The starting design was an 86-residue minibinder set against a serine hydrolase from Kingella kingae. All structures and outcomes described here were computed rather than measured.

Target sequence: MWNDDDLTLLLLHDNNAPEAWVDAWTRGYPLVQRVGVSAMQSVNERLTAVQAAFATIASQNVVAVAHGMGANALLSWHYVESWTMHKRLRAAILLAPQKAACTSNELRVRFQCPTAVCAGCLDDSDWLSQQAPLWQARFFALSDAVNQQRQRDWQWGMQLMQEMVLR

Starting binder: SEVRRRLRGARSLAEVAVVLAENPFDDEEDIDEFIEQFERLEAEEPGRVDGVEGYSEEGLLIIVALARILVEDRELLRLFMRQARR

Computed backbone of the complex, before any changes:
């Protein structure tokens, strides 16, 4: 049924956030499925979008990279899905899951695959560092030095991301 | 190899992850070096992502997180790299 020789990157992005990283990975990787979600959708609407993406993906092996509300959507999906679908999810990366939008079900997820949780903004890093082990995930955050520099020159960082893909 | 030289010279998790992002490698010796250097640097400063000139914070977080999950599953790493080279 699903192709076990393939891997698809599932990119769950937040419609209200910059999409440059999504565009870069779409150009740079052979099999990418993109899904945009937003805080304006209900929990079930975001969940259904992720379920539809997995139904569309022909690969047995899926690695999810999920940002913002996309991360919350993946958590909702994981909470309700079968073991068969969980086995398709070979790894997960959660970028800045949205604390205020997390449901109790999303907080109780326990990933059965290698999972990383990333804080790009220090405002929520304490919560994510404490929550990540509960999700059975590793926590990463930018250093204090990087955060003090973050308002500089994101333009050249984005340009370099595009050049990295075009190589 | 150039990949192994860059890996040995890396001073942070972000620098190891940049080697991954820039050089899809499938040589078993490169894979061994990648895992070794990532785990060494992670043990020194767990969960810290330092800056790398030329990379955005979102790009670095994604690349470091990608490196972390691939270190944990060598078969997934092989599949990821093989497909990335196509």
């Amino acid at each position: 049924m699903w192709n076990d020789d393939d891997l698809t990157l599932l990119l769950l992005h937040d419609n209200n956030a910059p999409e440059a990283w999504v565009d870069a990975w779409t150009r740079g990787y052979p099999l990418v499925q993109r899904v945009g979600v937003s805080a304006m959708q209900s929990v079930n609407e975001r969940l259904t979008a992720v379920q539809a993406a997995f139904a569309t993906i022909a690969s047995q092996n899926v690695v999810a990279v999920a940002h913002g509300m996309g991360a919350n959507a993946l958590l909702s999906w994981h909470y309700v899905e079968s073991w068969t679908m969980h086995k398709r999810l070979r790894a997960a990366i959660l970028l800045a899951p949205q604390k205020a939008a997390c449901t109790s079900n999303e907080l109780r997820v326990r990933f059965q695959c290698p999972t990383a949780v990333c804080a790009g903004c220090l405002d929520d890093s304490d919560w994510l560092s404490q929550q990540a082990p509960l999700w059975q995930a590793r926590f990463f955050a930018l250093s204090d030095a990087v955060n003090q520099q973050r308002q500089r020159d994101w333009q050249w960082g984005m340009q370099l991301m595009q050049e990295m893909v075009l190589r | 190899s150039e990949v192994r030289r860059r890996l040995r010279g890396a001073r942070s998790l972000a620098e190891v992850a940049v080697v991954l992002a820039e050089n899809p490698f499938d040589d078993e010796e490169d894979i061994d070096e990648f895992i070794e250097q990532f785990e060494r640097l992670e043990a020194e400063e767990p969960g810290r992502v330092d800056g790398v000139e030329g990379y955005s914070e979102e790009g670095l977080l994604i690349i470091v997180a990608l490196a972390r999950i691939l270190v944990e599953d060598r078969e997934l790493l092989r599949l990821f790299m093989r497909q990335a080279r196509r």

The binder's fourth helix laid L61, I62, V64, A65 and I69 across a largely nonpolar target surface that included the strand residues I93, L95 and F140. Its fifth helix placed L76, L79 and F80 in the region of target L7 and Y29. In a binder loop, G47 and V49 formed backbone hydrogen bonds with target A141, while binder E42, D73 and R86 made salt bridges with target R138, R90 and D6, respectively. This design was the first template, meaning the best design so far, from which each trial was made and against which it was judged.

The first trial introduced G59E, and predicted binding deteriorated sharply. Neither glycine nor glutamate at this fourth-helix position made steady contact with the target, yet the binder shifted and its A21 and I63 left target M164. There may have been no room for a larger, charged side chain without rearrangement.

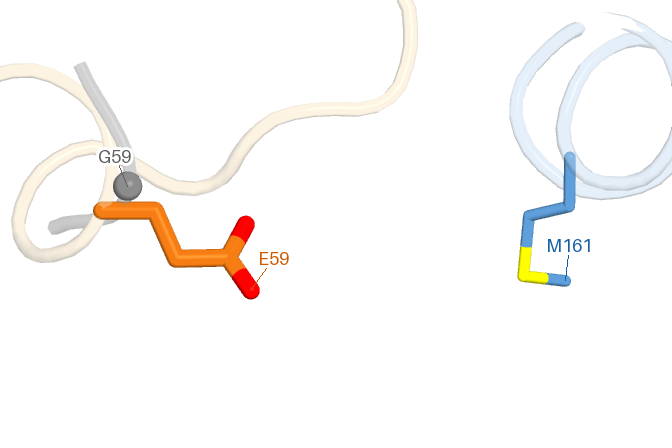
G59E near target M161, with the old residue in gray, the new side chain in orange and the target in blue. Only one of the repeated predictions is pictured each time, with dashes for its possible hydrogen bonds; only those that persist from model to model count as bonds in the text.

With E72K/L79F, the binder was expected to bind far less tightly. In the template, E72 of the fourth helix had rested against target P114, and L79 of the fifth against target L7 and N61. The variant could not be placed reliably, so the effects of the charge reversal and the bulkier ring could not be separated.

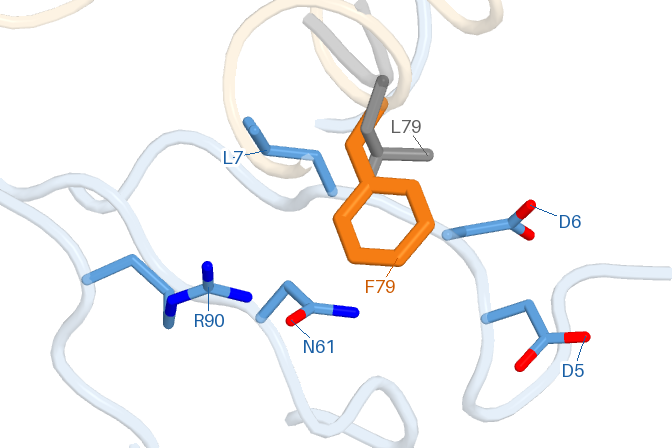
L79F with target D5, D6, L7, N61 and R90.

With R48N/Y55V applied, modelled binding was greatly reduced. Of these loop residues, R48 had touched target S143 and Y55 had lacked a steady partner; neither new side chain found one. The binder moved, and its G47 and V49 lost their backbone hydrogen bonds to target A141. That disruption plausibly contributed, though either replacement could have caused it.

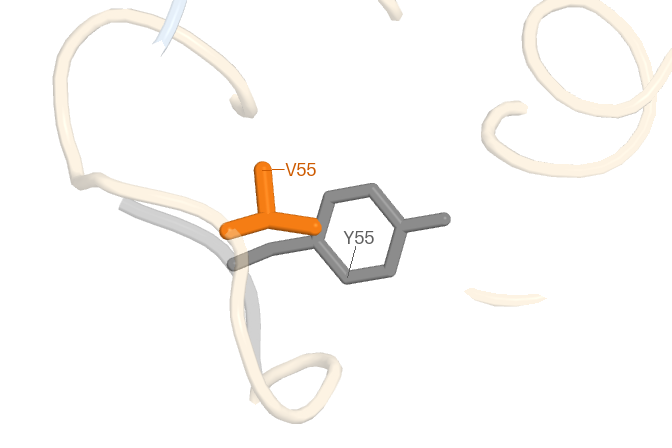
Y55V, with the old binder superimposed on the new pose and no target residue near enough to show.

As a result of L13G, predicted affinity decreased steeply. The leucine, in the second helix, had only grazed target F140, and glycine made no lasting contact. The binder repositioned, losing the salt bridge from its E42 to target R138 and the bond from its G47 to target A141. Glycine removes nonpolar bulk and tends to destabilize helices, so the cost may have arisen within the binder's own fold.

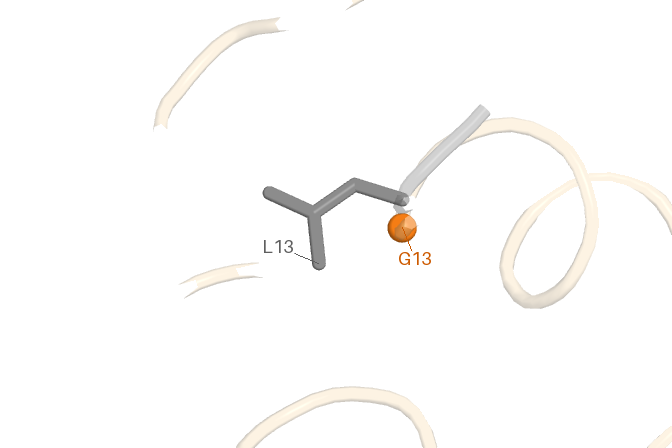
L13G, with the old binder overlaid on the new pose and no target residue within drawing range.

With L79N, the design was predicted to rank far below the template as a binder. Asparagine gave up the leucine's packing against target L7 and N61, while nearby binder R82 exchanged a hydrogen bond to the backbone of target D5 for a salt bridge with target D6. A short polar amide was apparently a poor substitute for leucine against a nonpolar partner.

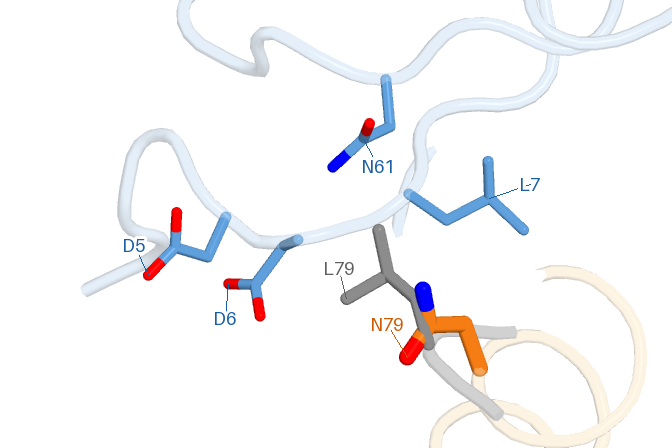
L79N beside target D5, D6, L7 and N61.

In the trial of L13V, computed binding deteriorated greatly. The faint contact with target F140 disappeared, as did the hydrogen bond from binder Q83 to target Y29. These small changes hardly explained the result, but valine and glycine together suggested that the second helix needed leucine's size or helical preference.

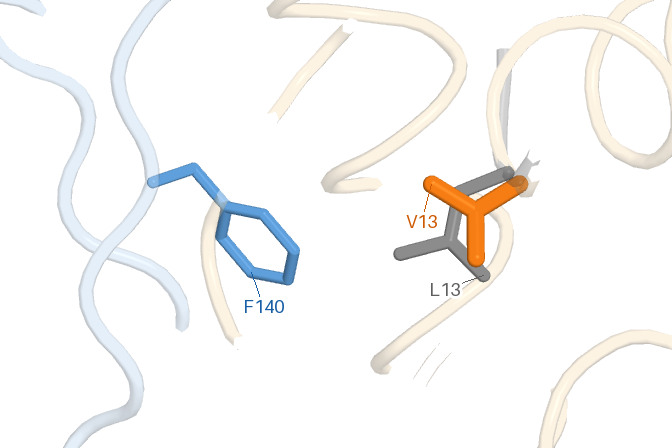
L13V near target F140.

With E58Q/I69V, the binder was expected to bind more tightly, and this variant became the template. Both positions lay in the fourth helix. Glutamine packed against target W154, where glutamate had made no steady contact. Valine retained target A91, P114 and T115 but no longer reached I93. A neutral amide may have suited the tryptophan's surroundings, or a smaller side chain may have fitted better at binder position 69; the trial isolated neither effect.

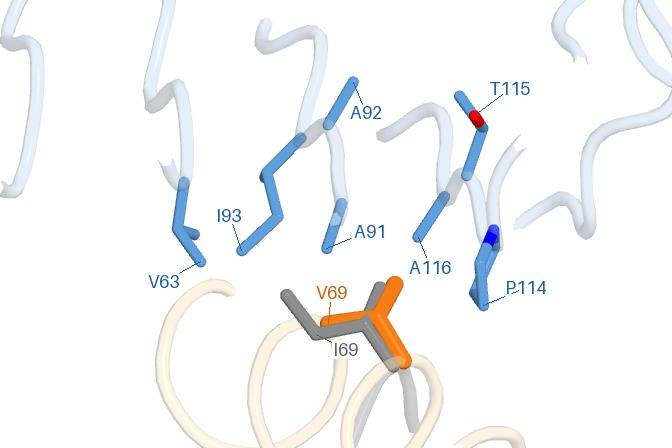
I69V among target residues including A91, I93, P114 and T115.

With N23D/F80K applied, predicted binding was severely reduced. Binder N23, in a loop, had merely brushed target R167, whereas F80 had lain against target L7, Y29 and M164. No dependable placement emerged for the variant. Exchanging an aromatic ring for a charge in that nonpolar setting was a plausible cause, although N23D could not be excluded.

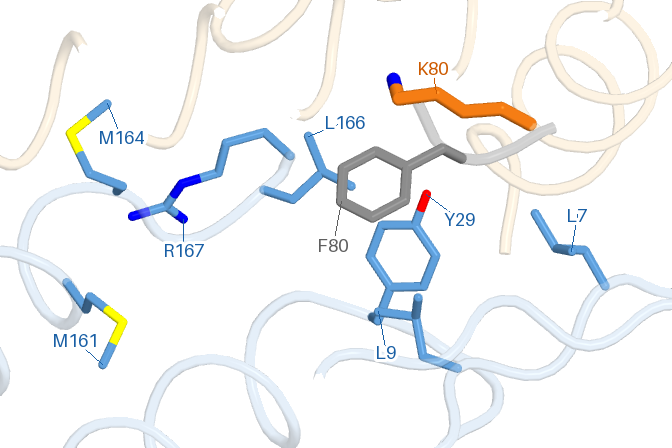
F80K with target residues including L7, L9, Y29, M164 and L166.

As a result of L61H/L79Y, computed affinity fell sharply. Binder L61 had fitted among target C118, F140, A141 and L142, and binder L79 against target D6, L7 and N61. The variant's position was too uncertain to assign contacts. Each leucine had become a more polar ring, and either or both may have fitted poorly.

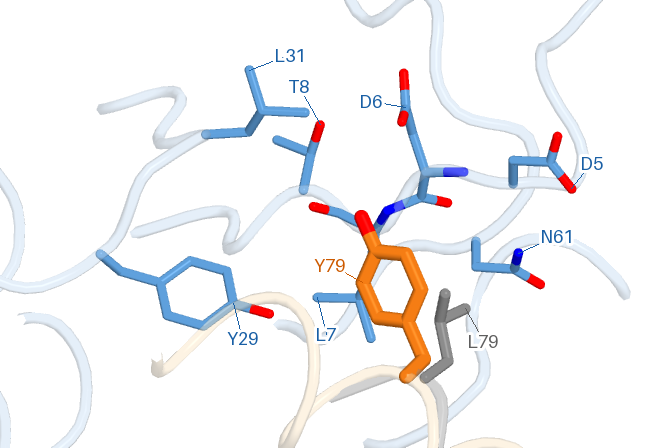
L79Y, with the variant superimposed on the earlier pose, near target residues including D6, L7, Y29 and N61.

With S56A/Q58R, the binder was predicted to rank alongside the template, which was retained. Alanine lost the loop serine's marginal contact with target W156. Arginine preserved the packing against target W154 and added a hydrogen bond to the backbone of target G120. The extra bond brought no evident net gain in this pairing.

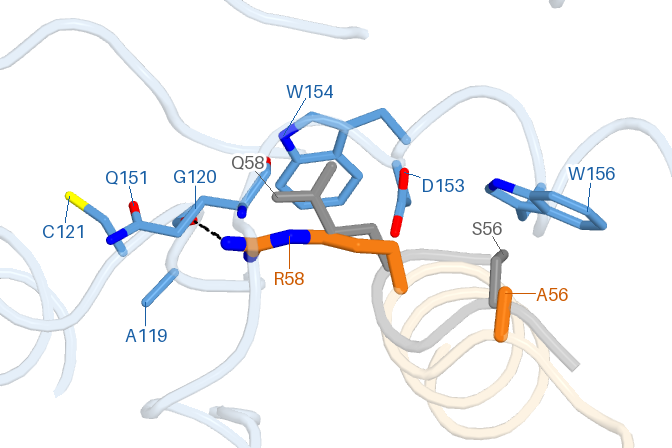
S56A/Q58R with target residues including G120, W154 and W156.

In the trial of V18I, modelled binding persisted essentially unchanged, and the replacement was not kept. Neither side chain at this second-helix position steadily engaged the target. A backbone hydrogen bond between binder F80 and target Y29 was lost, seemingly at little cost.

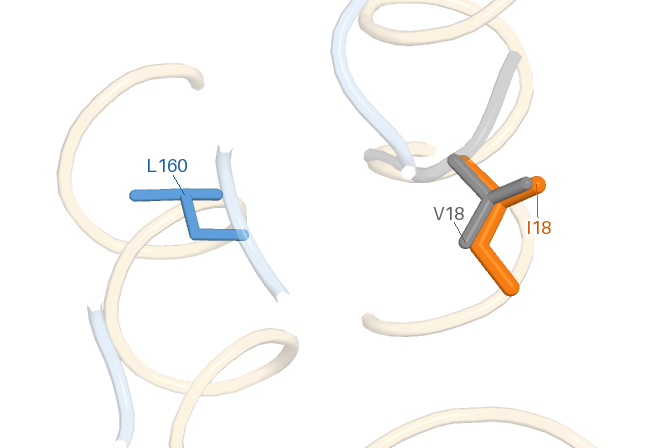
V18I near target L160.

With V69M, the binder was expected to bind much less tightly. Methionine kept the valine's contacts with target A91, P114 and T115 and also reached A116, while binder E72 gained a salt bridge with target R138. The contacts therefore did not explain the decline. Since isoleucine and valine had both been accommodated, the site may have preferred a compact, branched side chain to a long, flexible one.

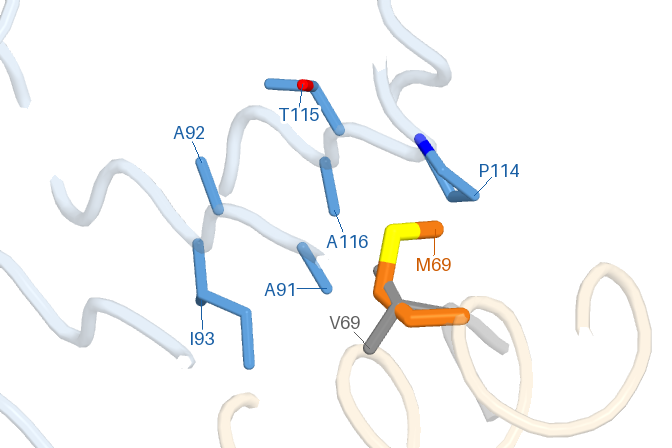
V69M among target residues including A91, P114, T115 and A116.

With R48V/D73N applied, predicted binding was roughly maintained, and the template stood. Both replacements lay in loops. Valine packed against target S143, whereas arginine in this template had only skimmed target A141. Asparagine reduced the salt bridge with target R90 to a glancing contact. Either that bridge mattered little or the valine compensated for its loss.

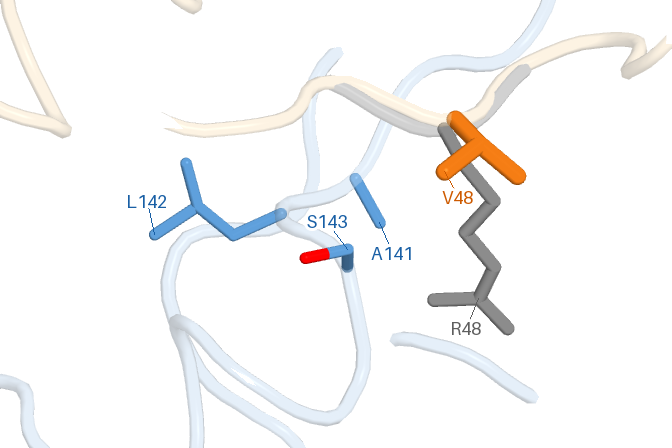
R48V beside target A141, L142 and S143.

As a result of G47P, computed affinity decreased. The loop glycine had formed a backbone hydrogen bond with target A141, and proline made no stable contact; binder V49 also came away from target F140. Proline lacks an amide hydrogen and restricts backbone geometry, either of which could have disturbed the pairing of the two chains.

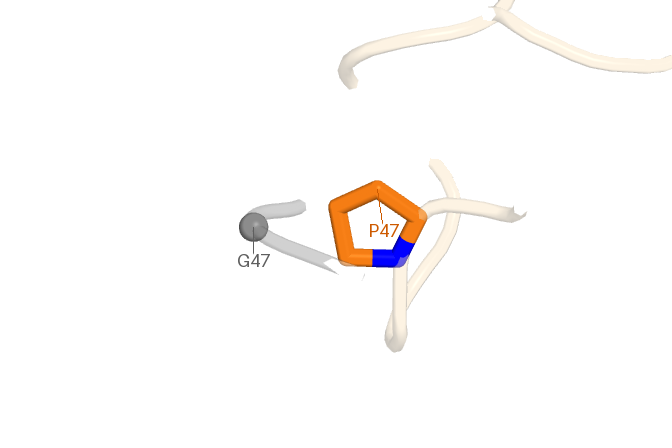
G47P, with the old binder aligned to the new pose and no target residue close enough to appear.

With L61Y, the design was predicted to rank below the template as a binder. Tyrosine retained target F140 and L142 and reached W154, but relinquished C118 and A141. The links from binder G47 to target A141 and from binder E42 to target R138 also disappeared. The larger ring probably could not settle where leucine had, and disturbed the neighboring contacts.

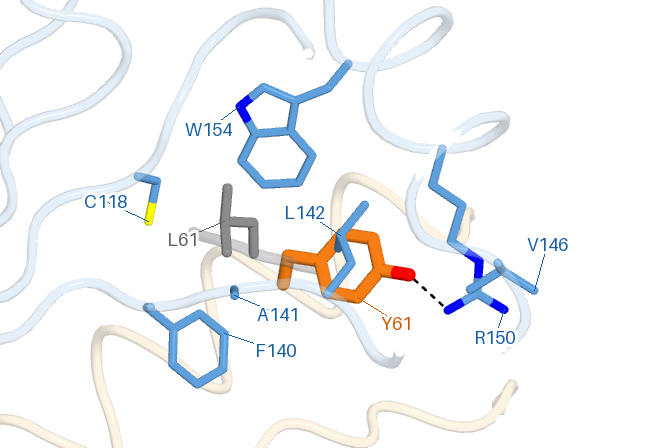
L61Y among target residues including C118, F140, A141, L142 and W154.

In the trial of A84R, predicted binding improved greatly, and the variant became the template. Like alanine, arginine at this fifth-helix position packed against target Y29. The gains appeared elsewhere: binder A21 formed a backbone hydrogen bond with target R167, and binder Y55 and R48 met target M164 and S143, respectively. An unfavorable approach of binder E22 to target E163 vanished, as did the backbone bond between binder F80 and target Y29. The longer side chain may have helped seat the target's C-terminal tail indirectly, since it made no salt bridge of its own with the target.

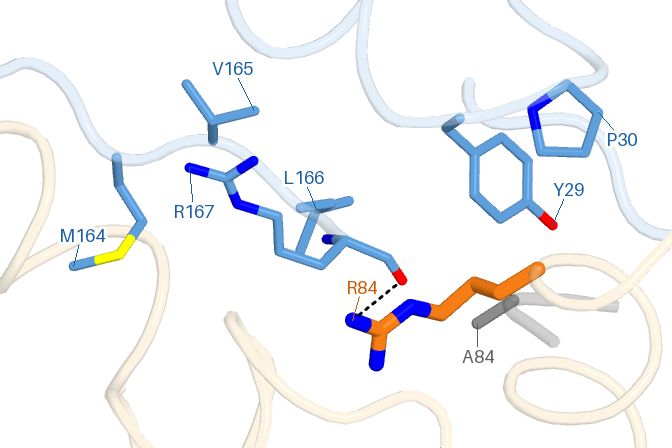
A84R with target Y29, P30 and M164 through R167.

With V18M, the binder was expected to bind about as tightly, and the template was kept. Methionine turned the valine's slight touch on target M164 into steady packing, but binder A21 lost its contact with the same residue. One contact seemed simply to substitute for the other.

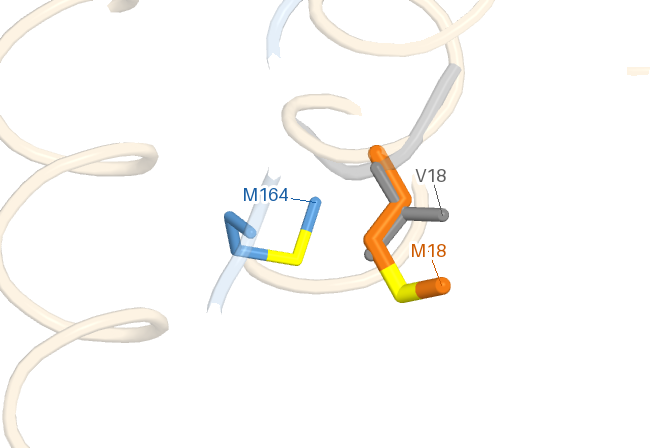
V18M beside target M164.

The best design overall carried E58Q/I69V/A84R and was predicted to bind far better than the starting design, through a confidently modelled interface.

Final binder: SEVRRRLRGARSLAEVAVVLAENPFDDEEDIDEFIEQFERLEAEEPGRVDGVEGYSEQGLLIIVALARVLVEDRELLRLFMRQRRR

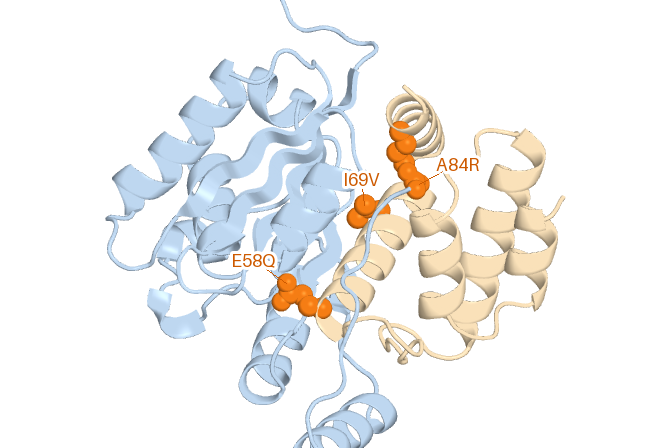
The final complex, with the target in pale blue, the binder in pale orange and the side chains of E58Q/I69V/A84R as orange spheres.

Against this target, the predictions favored closely fitted nonpolar side chains on the binder's fourth and fifth helices: leucine at 61 against target C118, F140 and L142, a compact branched residue at 69 against target A91 and P114, and leucine at 79 against target L7. Phenylalanine at 80, beside target Y29, probably belonged with them, although it was replaced only in a pair. Arginine at binder position 84 gave the one gain traceable to a single replacement. Glutamine at 58 was favored in company with valine at 69, and lay against target L95 in the final model.

Around this core, the predictions favored glycine at binder position 47, in a loop able to pair its backbone with target A141 and S143, and leucine at 13, probably as internal support. Binder position 18 tolerated the larger nonpolar residues tried. The replacements to avoid were glutamate at 59, smaller residues at 13, proline at 47, tyrosine at 61, methionine at 69 and asparagine at 79, along with the pairs E72K/L79F, R48N/Y55V, N23D/F80K and L61H/L79Y. Added contacts alone were a poor guide to predicted affinity, which appeared to depend more on side-chain fit and an undisturbed backbone pairing.